# A minibinder against a bacterial exonuclease domain

The starting design was a 66-residue minibinder that rested its second and third helices against a bacterial exonuclease domain-containing protein. All structures and changes in binding described here were predicted by calculation, and none was measured.

Target sequence: MADPVYVALDFETADYQPDSACAVGLAKVRGGEVVDTLYSLIRPPRRRILFTWVHGITWKDVQDSPTFLEFWPQMASFLQGVTHLVTHNAPFDRRVLEACCQANGIALPDLPFVCTLRESRRKLKLPSHKLDAVCRYCGIPLDHHHAGSDAIAAARILMYLQGEPQGGE

Starting binder: RPRRRLRRRTPAERAERRAVVRRHAPGEDPRDVEELLEALDDSDESPDSRFIMETTLRKYGLLPER

The two are predicted to dock like this:
């Protein structure tokens, strides 16, 4: 019986459109460990970036980066043999992935999402379940709003929730 | 009669959303804040745009968690 192989995924987006990924981070989990990571800036489809003051990414940073389509072969290779995607707030990252794939004629990977936000709400009693609050509770270092750091953080939250006692509050 | 129509926000409701965003945004460049507020107002016109805008703003700490 094969054990699950998870990839945690995080996007930063340039604007309010779901196809506006401007950074992506991935972290692969096998056997309770992060075994590989992948990170890239992505050139979004529109030059206007509304959220630089949050994630620090400017058009100058991404103007020579690969587009989502150009980067996709590396993502697809990284996802070979993976059984689950993991995100902190699956409705957001699922929608971004769907929109980016659709805009580029890419078949969406047929993988279930594990939402660490939802799992955190189910298993932990916290005043906030935002990524930084859960990381603080779990003792996980975080460079928040960096897709690479955020993807690794989501992977570590998953491992924390899977290795901790259930429902004993 | 369509049962899925998104109820339009009143001017007071829009003003409150703008105020919440302003309170959580940094004060570094008023042009960036104004661009975001214009995009927020534009997104209010369709359910898909509203969902994406609100989810993005929550991710970035500009609206409270649900």

Along the binder's third helix, Asp48 formed a salt bridge with target Arg95, Ile52 and Met53 lay against target Tyr16, and Lys59 paired with target Asp10. Binder Tyr60 sat in a pocket lined by target Phe51, Val54, His55 and His145. The second helix paired Glu35 with target Arg48, and the tail reached target Arg121, Ser128 and Lys130.

Each variant carried mutations in the binder and was built from, and compared with, the best design so far, called the reference.

## The helices beside target Arg48 and Arg95

The first variant combined histidine 24 to asparagine, glutamate 35 to aspartate and phenylalanine 51 to isoleucine, and its predicted effect was negative. No reliable bound structure emerged. In the reference, binder His24 only grazed target Trp53, while Glu35 paired with target Arg48 and binder Phe51 covered target Pro91. Shorter side chains may have reached those partners less well.

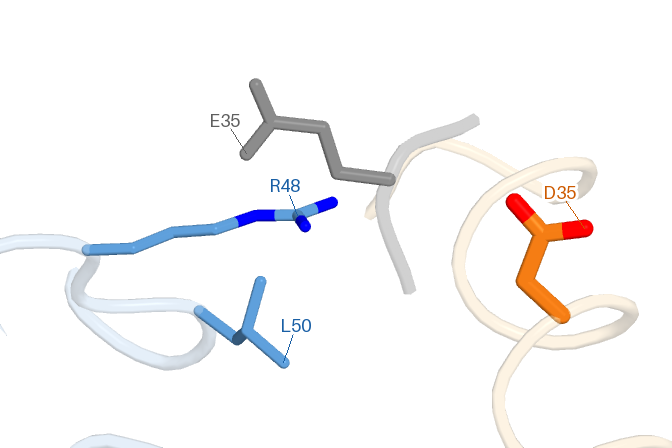
Glutamate 35 to aspartate, overlaid on the reference pose, with the old side chain gray, the new one orange, and target Arg48 and Leu50 blue. In every panel, a dashed line is a polar contact in that particular model; the text goes by what most predictions agree on, which may be fewer bonds.

Alanine 25 to valine, glutamate 35 to isoleucine and isoleucine 52 to tyrosine together left predicted binding about unchanged. Binder Val25 lost steady contact with target Trp53. Ile35 lay against target Arg48 and Leu50, while binder Asp32 took over the salt bridge. Tyr52 left target Tyr16 but added target Gln17, Phe92 and Val96. Gains and losses may have cancelled, and the reference stayed.

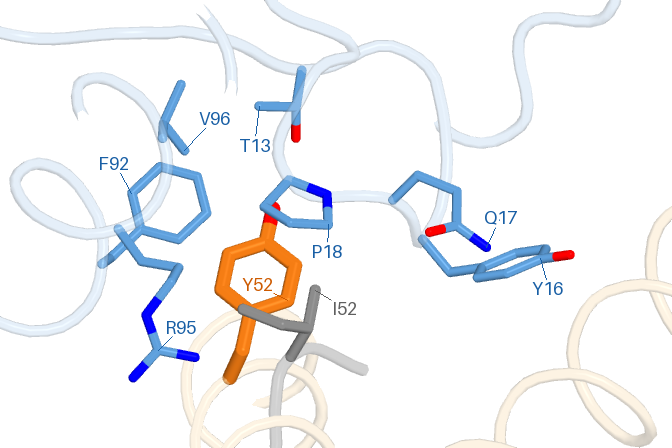
Isoleucine 52 to tyrosine among target Tyr16, Gln17, Pro18, Phe92, Arg95 and Val96.

The calculation was also indifferent to alanine 39 to tyrosine with isoleucine 52 to tryptophan. Binder Tyr39 kept target Tyr16 and added target Leu50. Trp52 hydrogen-bonded to the backbone of target Tyr16 and extended to target Phe92 and Val96. The larger rings touched more of the target without a net predicted benefit, and neither was retained.

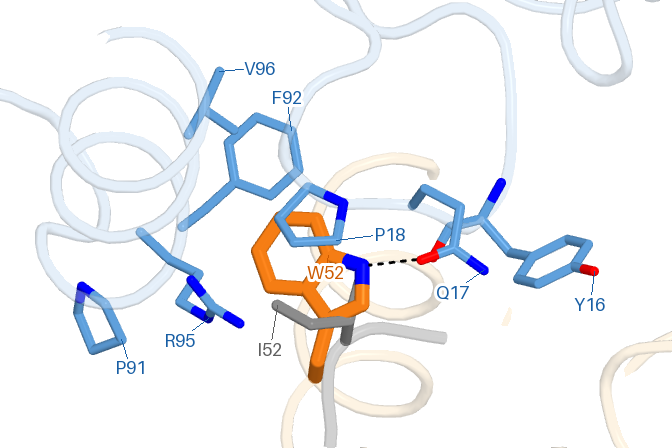
Isoleucine 52 to tryptophan beside target Tyr16, Pro18, Phe92, Arg95 and Val96.

On its own, aspartate 48 to serine was disfavored by the calculation. The variant could not be placed on the target with confidence. A neutral serine cannot replace the salt bridge to target Arg95, which suggested that this charge pair helped anchor the third helix.

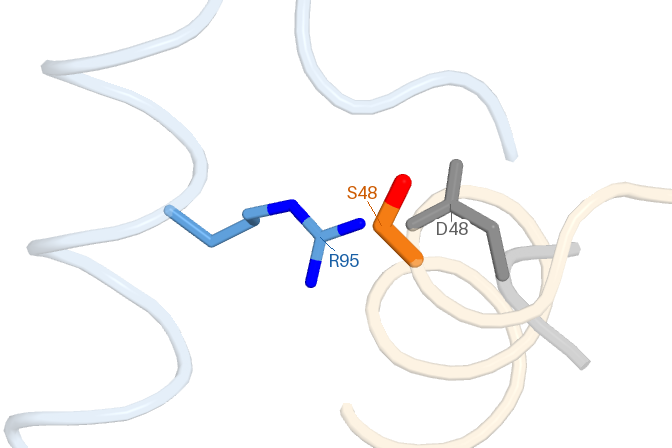
Aspartate 48 to serine, overlaid on the reference pose beside target Arg95.

## The pocket at target Val54 and His145

Tyrosine 60 to phenylalanine had a large positive predicted effect, and this variant became the reference. The tyrosine had hydrogen-bonded to target Glu12 and the backbone of target Thr13. Phenylalanine gave up those bonds and the contact with target His55, but stayed against target Phe51, Val54 and His145. Elsewhere, binder Leu36 gained target Trp53, and binder Met53 gained target Phe51.

Only a hydroxyl had been removed. It may have crowded the pocket, or its hydrogen bonds may not have repaid the cost of shedding water.

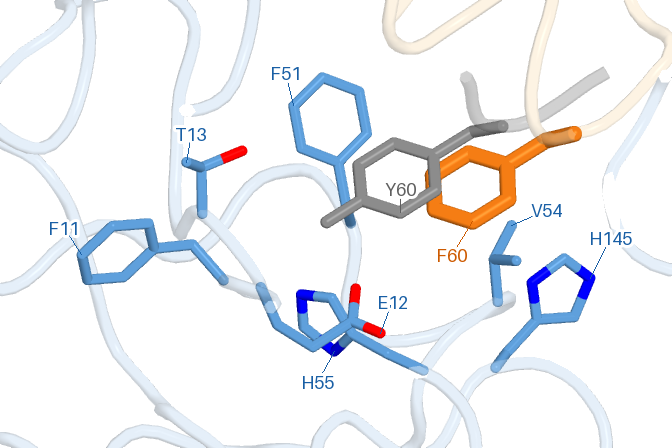
Tyrosine 60 to phenylalanine among target Glu12, Thr13, Phe51, Val54, His55 and His145.

Glutamate 28 to arginine, phenylalanine 60 to histidine and arginine 66 to glutamine were jointly favored, and all were carried forward. Binder His60 lost target Phe51, kept target Val54 and His145, and hydrogen-bonded to the latter. Position 28 still lay on target Trp53, and position 66 still only brushed target Arg121. Binder Glu65 gained a salt bridge to that arginine and a hydrogen bond to the backbone of target His129. A compact polar ring plausibly suited this partly polar pocket, although its contribution was not isolated.

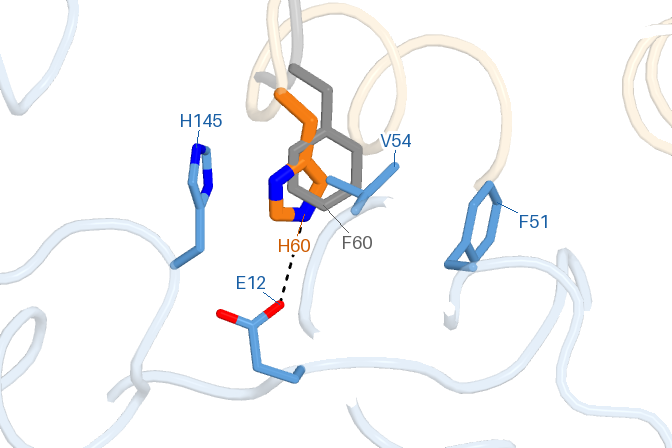
Phenylalanine 60 to histidine with target Glu12, Phe51, Val54 and His145.

## Around the target's Tyr16 loop

For glutamate 35 to tyrosine with serine 43 to phenylalanine, the predicted effect was negative. Binder Tyr35 replaced the salt bridge to target Arg48 with a hydrogen bond. Phe43 touched target Tyr16 as serine had, but binder Ala39 and Asp42 lost that ring. Either the missing charge or the added bulk could have been responsible.

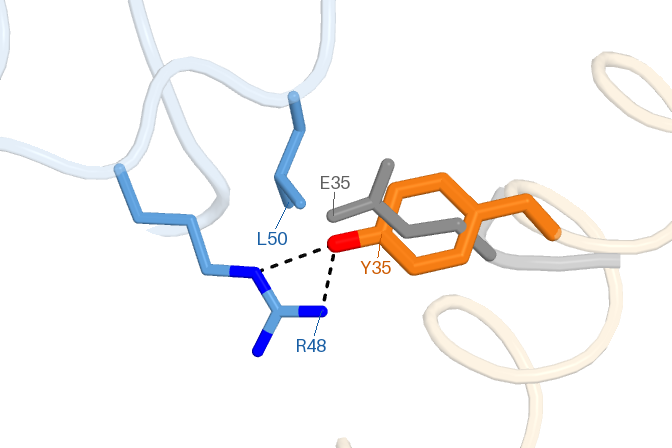
Glutamate 35 to tyrosine next to target Arg48 and Leu50.

Serine 49 to glutamine with threonine 55 to serine was favored by the calculation and gave a new reference. Binder Gln49 kept target Tyr16 and also reached target Gln17, forming a hydrogen bond. Ser55 rested on target Phe92 just as threonine had. The longer reach of glutamine toward a polar partner offered a plausible explanation, but neither mutation was tested alone.

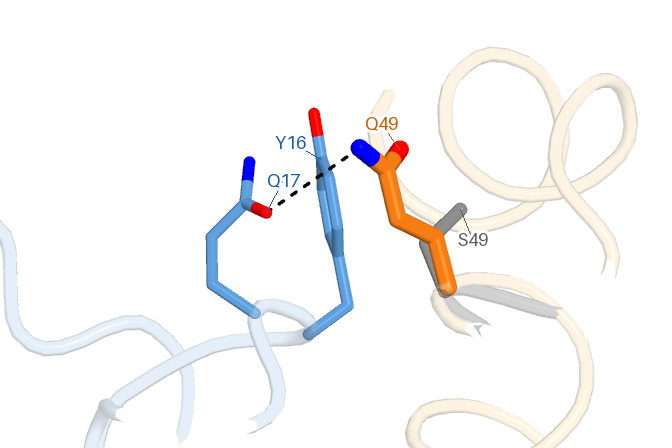
Serine 49 to glutamine alongside target Tyr16 and Gln17.

## The end of the third helix and the tail

Combining histidine 60 to lysine, glycine 61 to glutamate and glutamate 65 to asparagine had a strongly negative predicted effect. Binder Lys60 formed a salt bridge with target Glu12, to which histidine hydrogen-bonded in the current reference. Glu61 paired with target Lys130, which glycine had hardly touched, but also approached the like-charged target Asp132. Asn65 lost the glutamate's hold on target Arg121, Ser128 and His129. The new salt bridges apparently could not offset costs such as repulsion and a loosened tail.

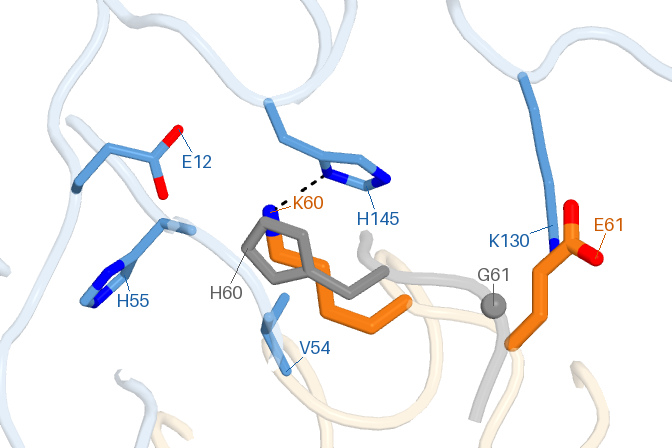
Histidine 60 to lysine and glycine 61 to glutamate, with target Glu12, Val54, His55, Lys130 and His145.

## The patch of target Tyr16, Leu50 and Phe51

Methionine 53 to phenylalanine was disfavored as a single mutation. Both side chains touched target Tyr16, Leu50 and Phe51, so their own contacts did not explain the result. Binder Leu36 lost target Leu50, however, hinting that the rigid ring disturbed neighboring packing.

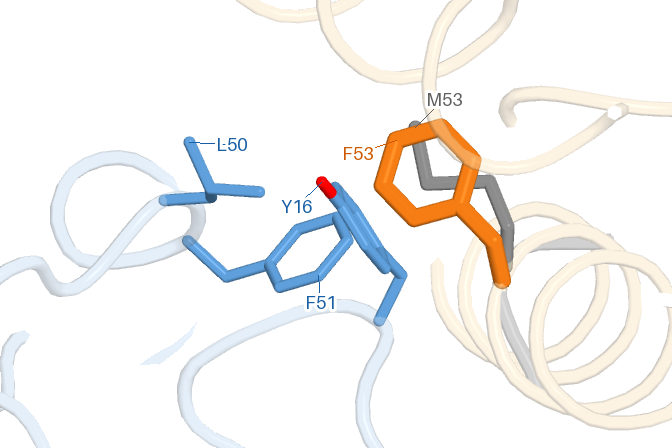
Methionine 53 to phenylalanine against target Tyr16, Leu50 and Phe51.

Histidine 24 to asparagine with aspartate 42 to glutamate was roughly neutral in the calculation and was not kept. Position 24 had no stable target contact in either form. Binder Glu42 added a hydrogen bond to target Tyr16 and a salt bridge to target Arg48, while binder Met53 lost target Leu50. Polar contacts often yield little because water competes for the same groups.

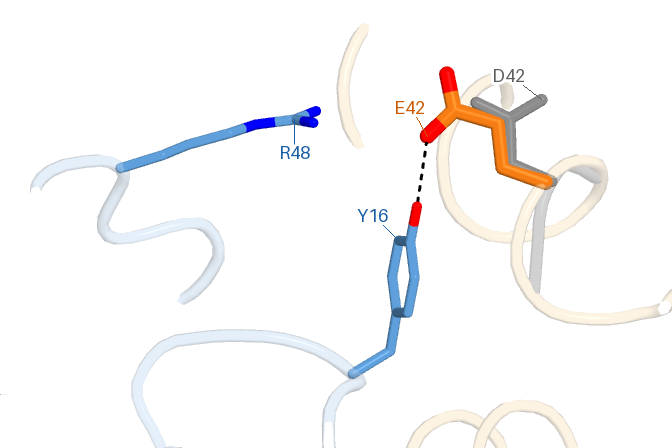
Aspartate 42 to glutamate near target Tyr16 and Arg48.

With methionine 53 to leucine, the predicted effect was strongly negative. Leucine retained target Phe51 but no longer reached target Tyr16 or Leu50. Since the branched leucine and the bulky phenylalanine both fell short of methionine, the site seemed to need length and flexibility as well as hydrophobicity.

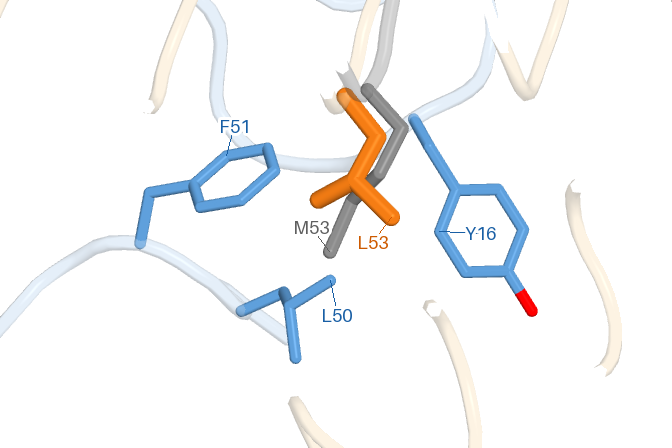
Methionine 53 to leucine with target Tyr16, Leu50 and Phe51.

A variant carrying leucine 36 to valine, isoleucine 52 to tyrosine and threonine 56 to isoleucine was heavily disfavored. The shorter Val36 lost target Leu50, Tyr52 exchanged target Arg95 for target Gln17, and Ile56 added target Phe92. Binder Gln49 also lost its hydrogen bond to target Gln17. Tyr52 had appeared earlier in a neutral variant, so the loss could not simply be assigned to it.

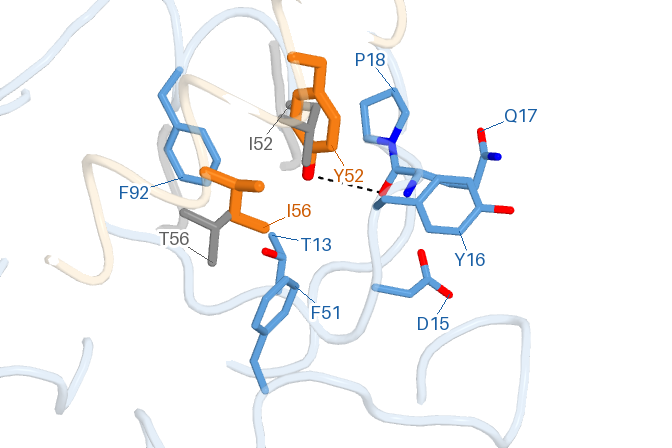
Isoleucine 52 to tyrosine and threonine 56 to isoleucine among target Tyr16, Gln17, Pro18, Phe51 and Phe92.

Pairing aspartate 42 to glutamate with methionine 53 to phenylalanine produced a large negative predicted effect. Binder Glu42 lost the aspartate's contact with target Tyr16 and found no steady partner, while Phe53 kept only target Phe51. The bonds that glutamate had made earlier thus seemed to depend on its surroundings.

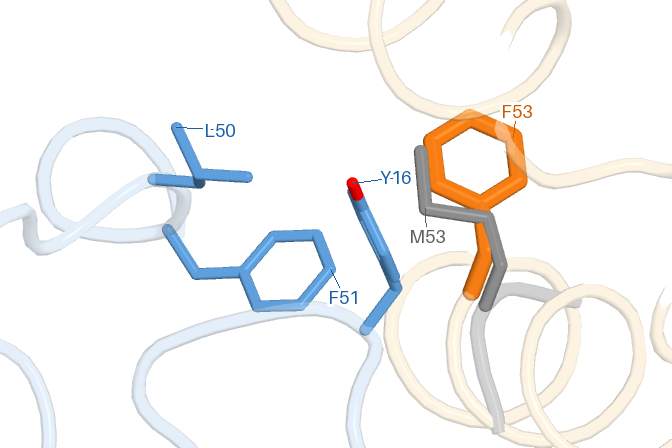
Methionine 53 to phenylalanine in the Glu42 variant, with target Tyr16, Leu50 and Phe51.

Proline 2 to leucine with methionine 53 to phenylalanine was disfavored as well. Neither residue at position 2 engaged the target steadily. Binder Phe53 missed target Leu50, and binder Ala25 and Arg28 lost, respectively, packing and a hydrogen bond with target Trp53. This again fitted a preference for methionine.

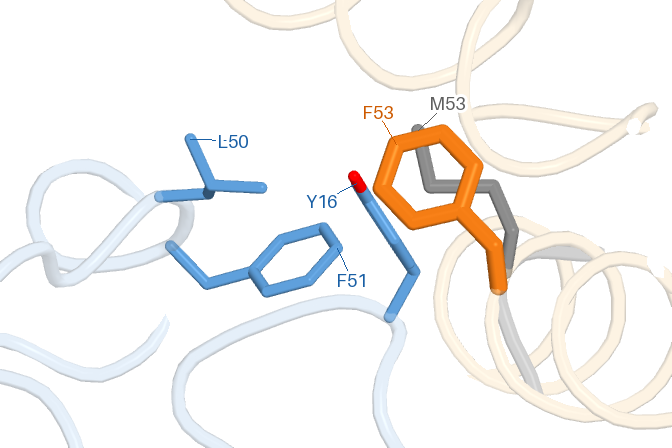
Methionine 53 to phenylalanine in the Leu2 variant, with target Tyr16, Leu50 and Phe51.

## Along the third helix and the adjoining loop

For glutamine 49 to methionine with leucine 62 to tyrosine, the calculation gave a negative effect. Binder Met49 still lay against target Tyr16 and Gln17 but lacked the amide's hydrogen bond. Tyr62 kept target Trp53 and added target Val54, while binder Ile52 lost target Arg95. The result was consistent with a useful polar contact at position 49, without proving it.

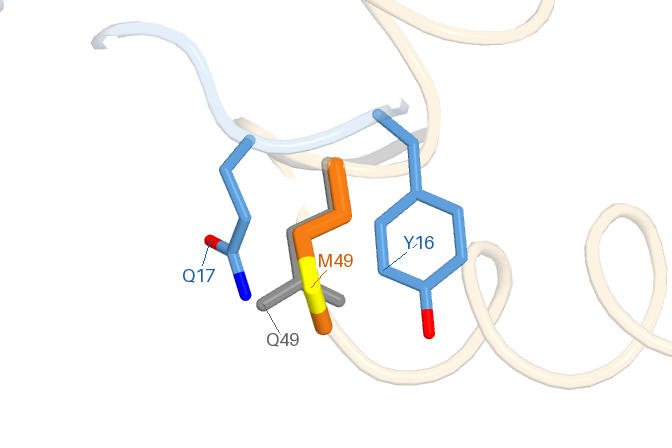
Glutamine 49 to methionine beside target Tyr16 and Gln17.

Isoleucine 52 to arginine with threonine 56 to glutamine was strongly disfavored. No dependable pose was obtained. In the reference, binder Ile52 nestled among target Tyr16, Pro18, Phe92 and Arg95, and Thr56 touched target Phe51. Long polar side chains probably suited this largely hydrophobic surface poorly, particularly a positive one near target Arg95.

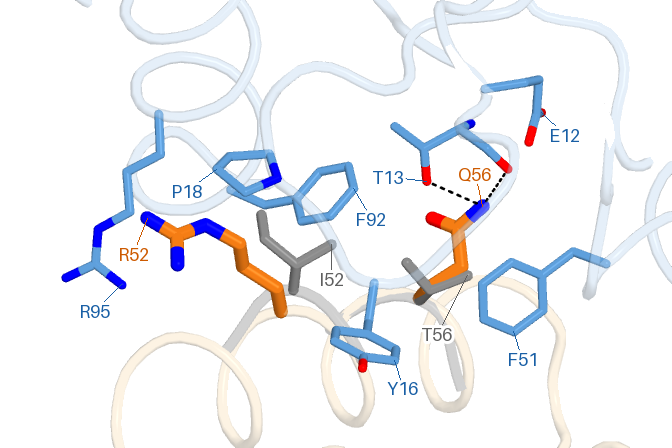
Isoleucine 52 to arginine and threonine 56 to glutamine, with target Tyr16, Pro18, Phe51, Phe92 and Arg95.

## The whole interface

The best design overall carried glutamate 28 to arginine, serine 49 to glutamine, threonine 55 to serine, tyrosine 60 to histidine (by way of phenylalanine) and arginine 66 to glutamine. The calculation strongly favored it over the start and modelled its interface with confidence.

Final binder: RPRRRLRRRTPAERAERRAVVRRHAPGRDPRDVEELLEALDDSDESPDQRFIMESTLRKHGLLPEQ

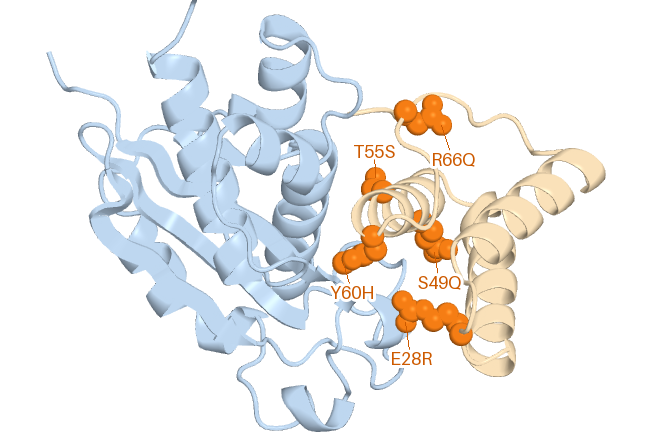
The final complex, with the target pale blue, the binder pale orange and the side chains that differ from the start as orange spheres.

The predictions favored a hydrophobic center on the binder: flexible Met53 spanning target Tyr16, Leu50 and Phe51, supported by Leu36 and Ile52. At position 60 they preferred a ring smaller than tyrosine, either phenylalanine or, alongside other mutations, histidine. Around this center, the favored design matched binder Glu35 with target Arg48, Asp48 with target Arg95, Gln49 with target Gln17, Glu65 with target Arg121, and the untested Lys59 with target Asp10 and Glu12.

The predictions argued against leucine or phenylalanine at binder position 53 and against removing the charge at 48. Less directly, because those mutations came in groups, they argued against long polar residues at 52 and 56 and against losing the acid at 65. Larger rings at 52 and extra salt bridges at 42 or 61 brought no predicted gain in the combinations tried.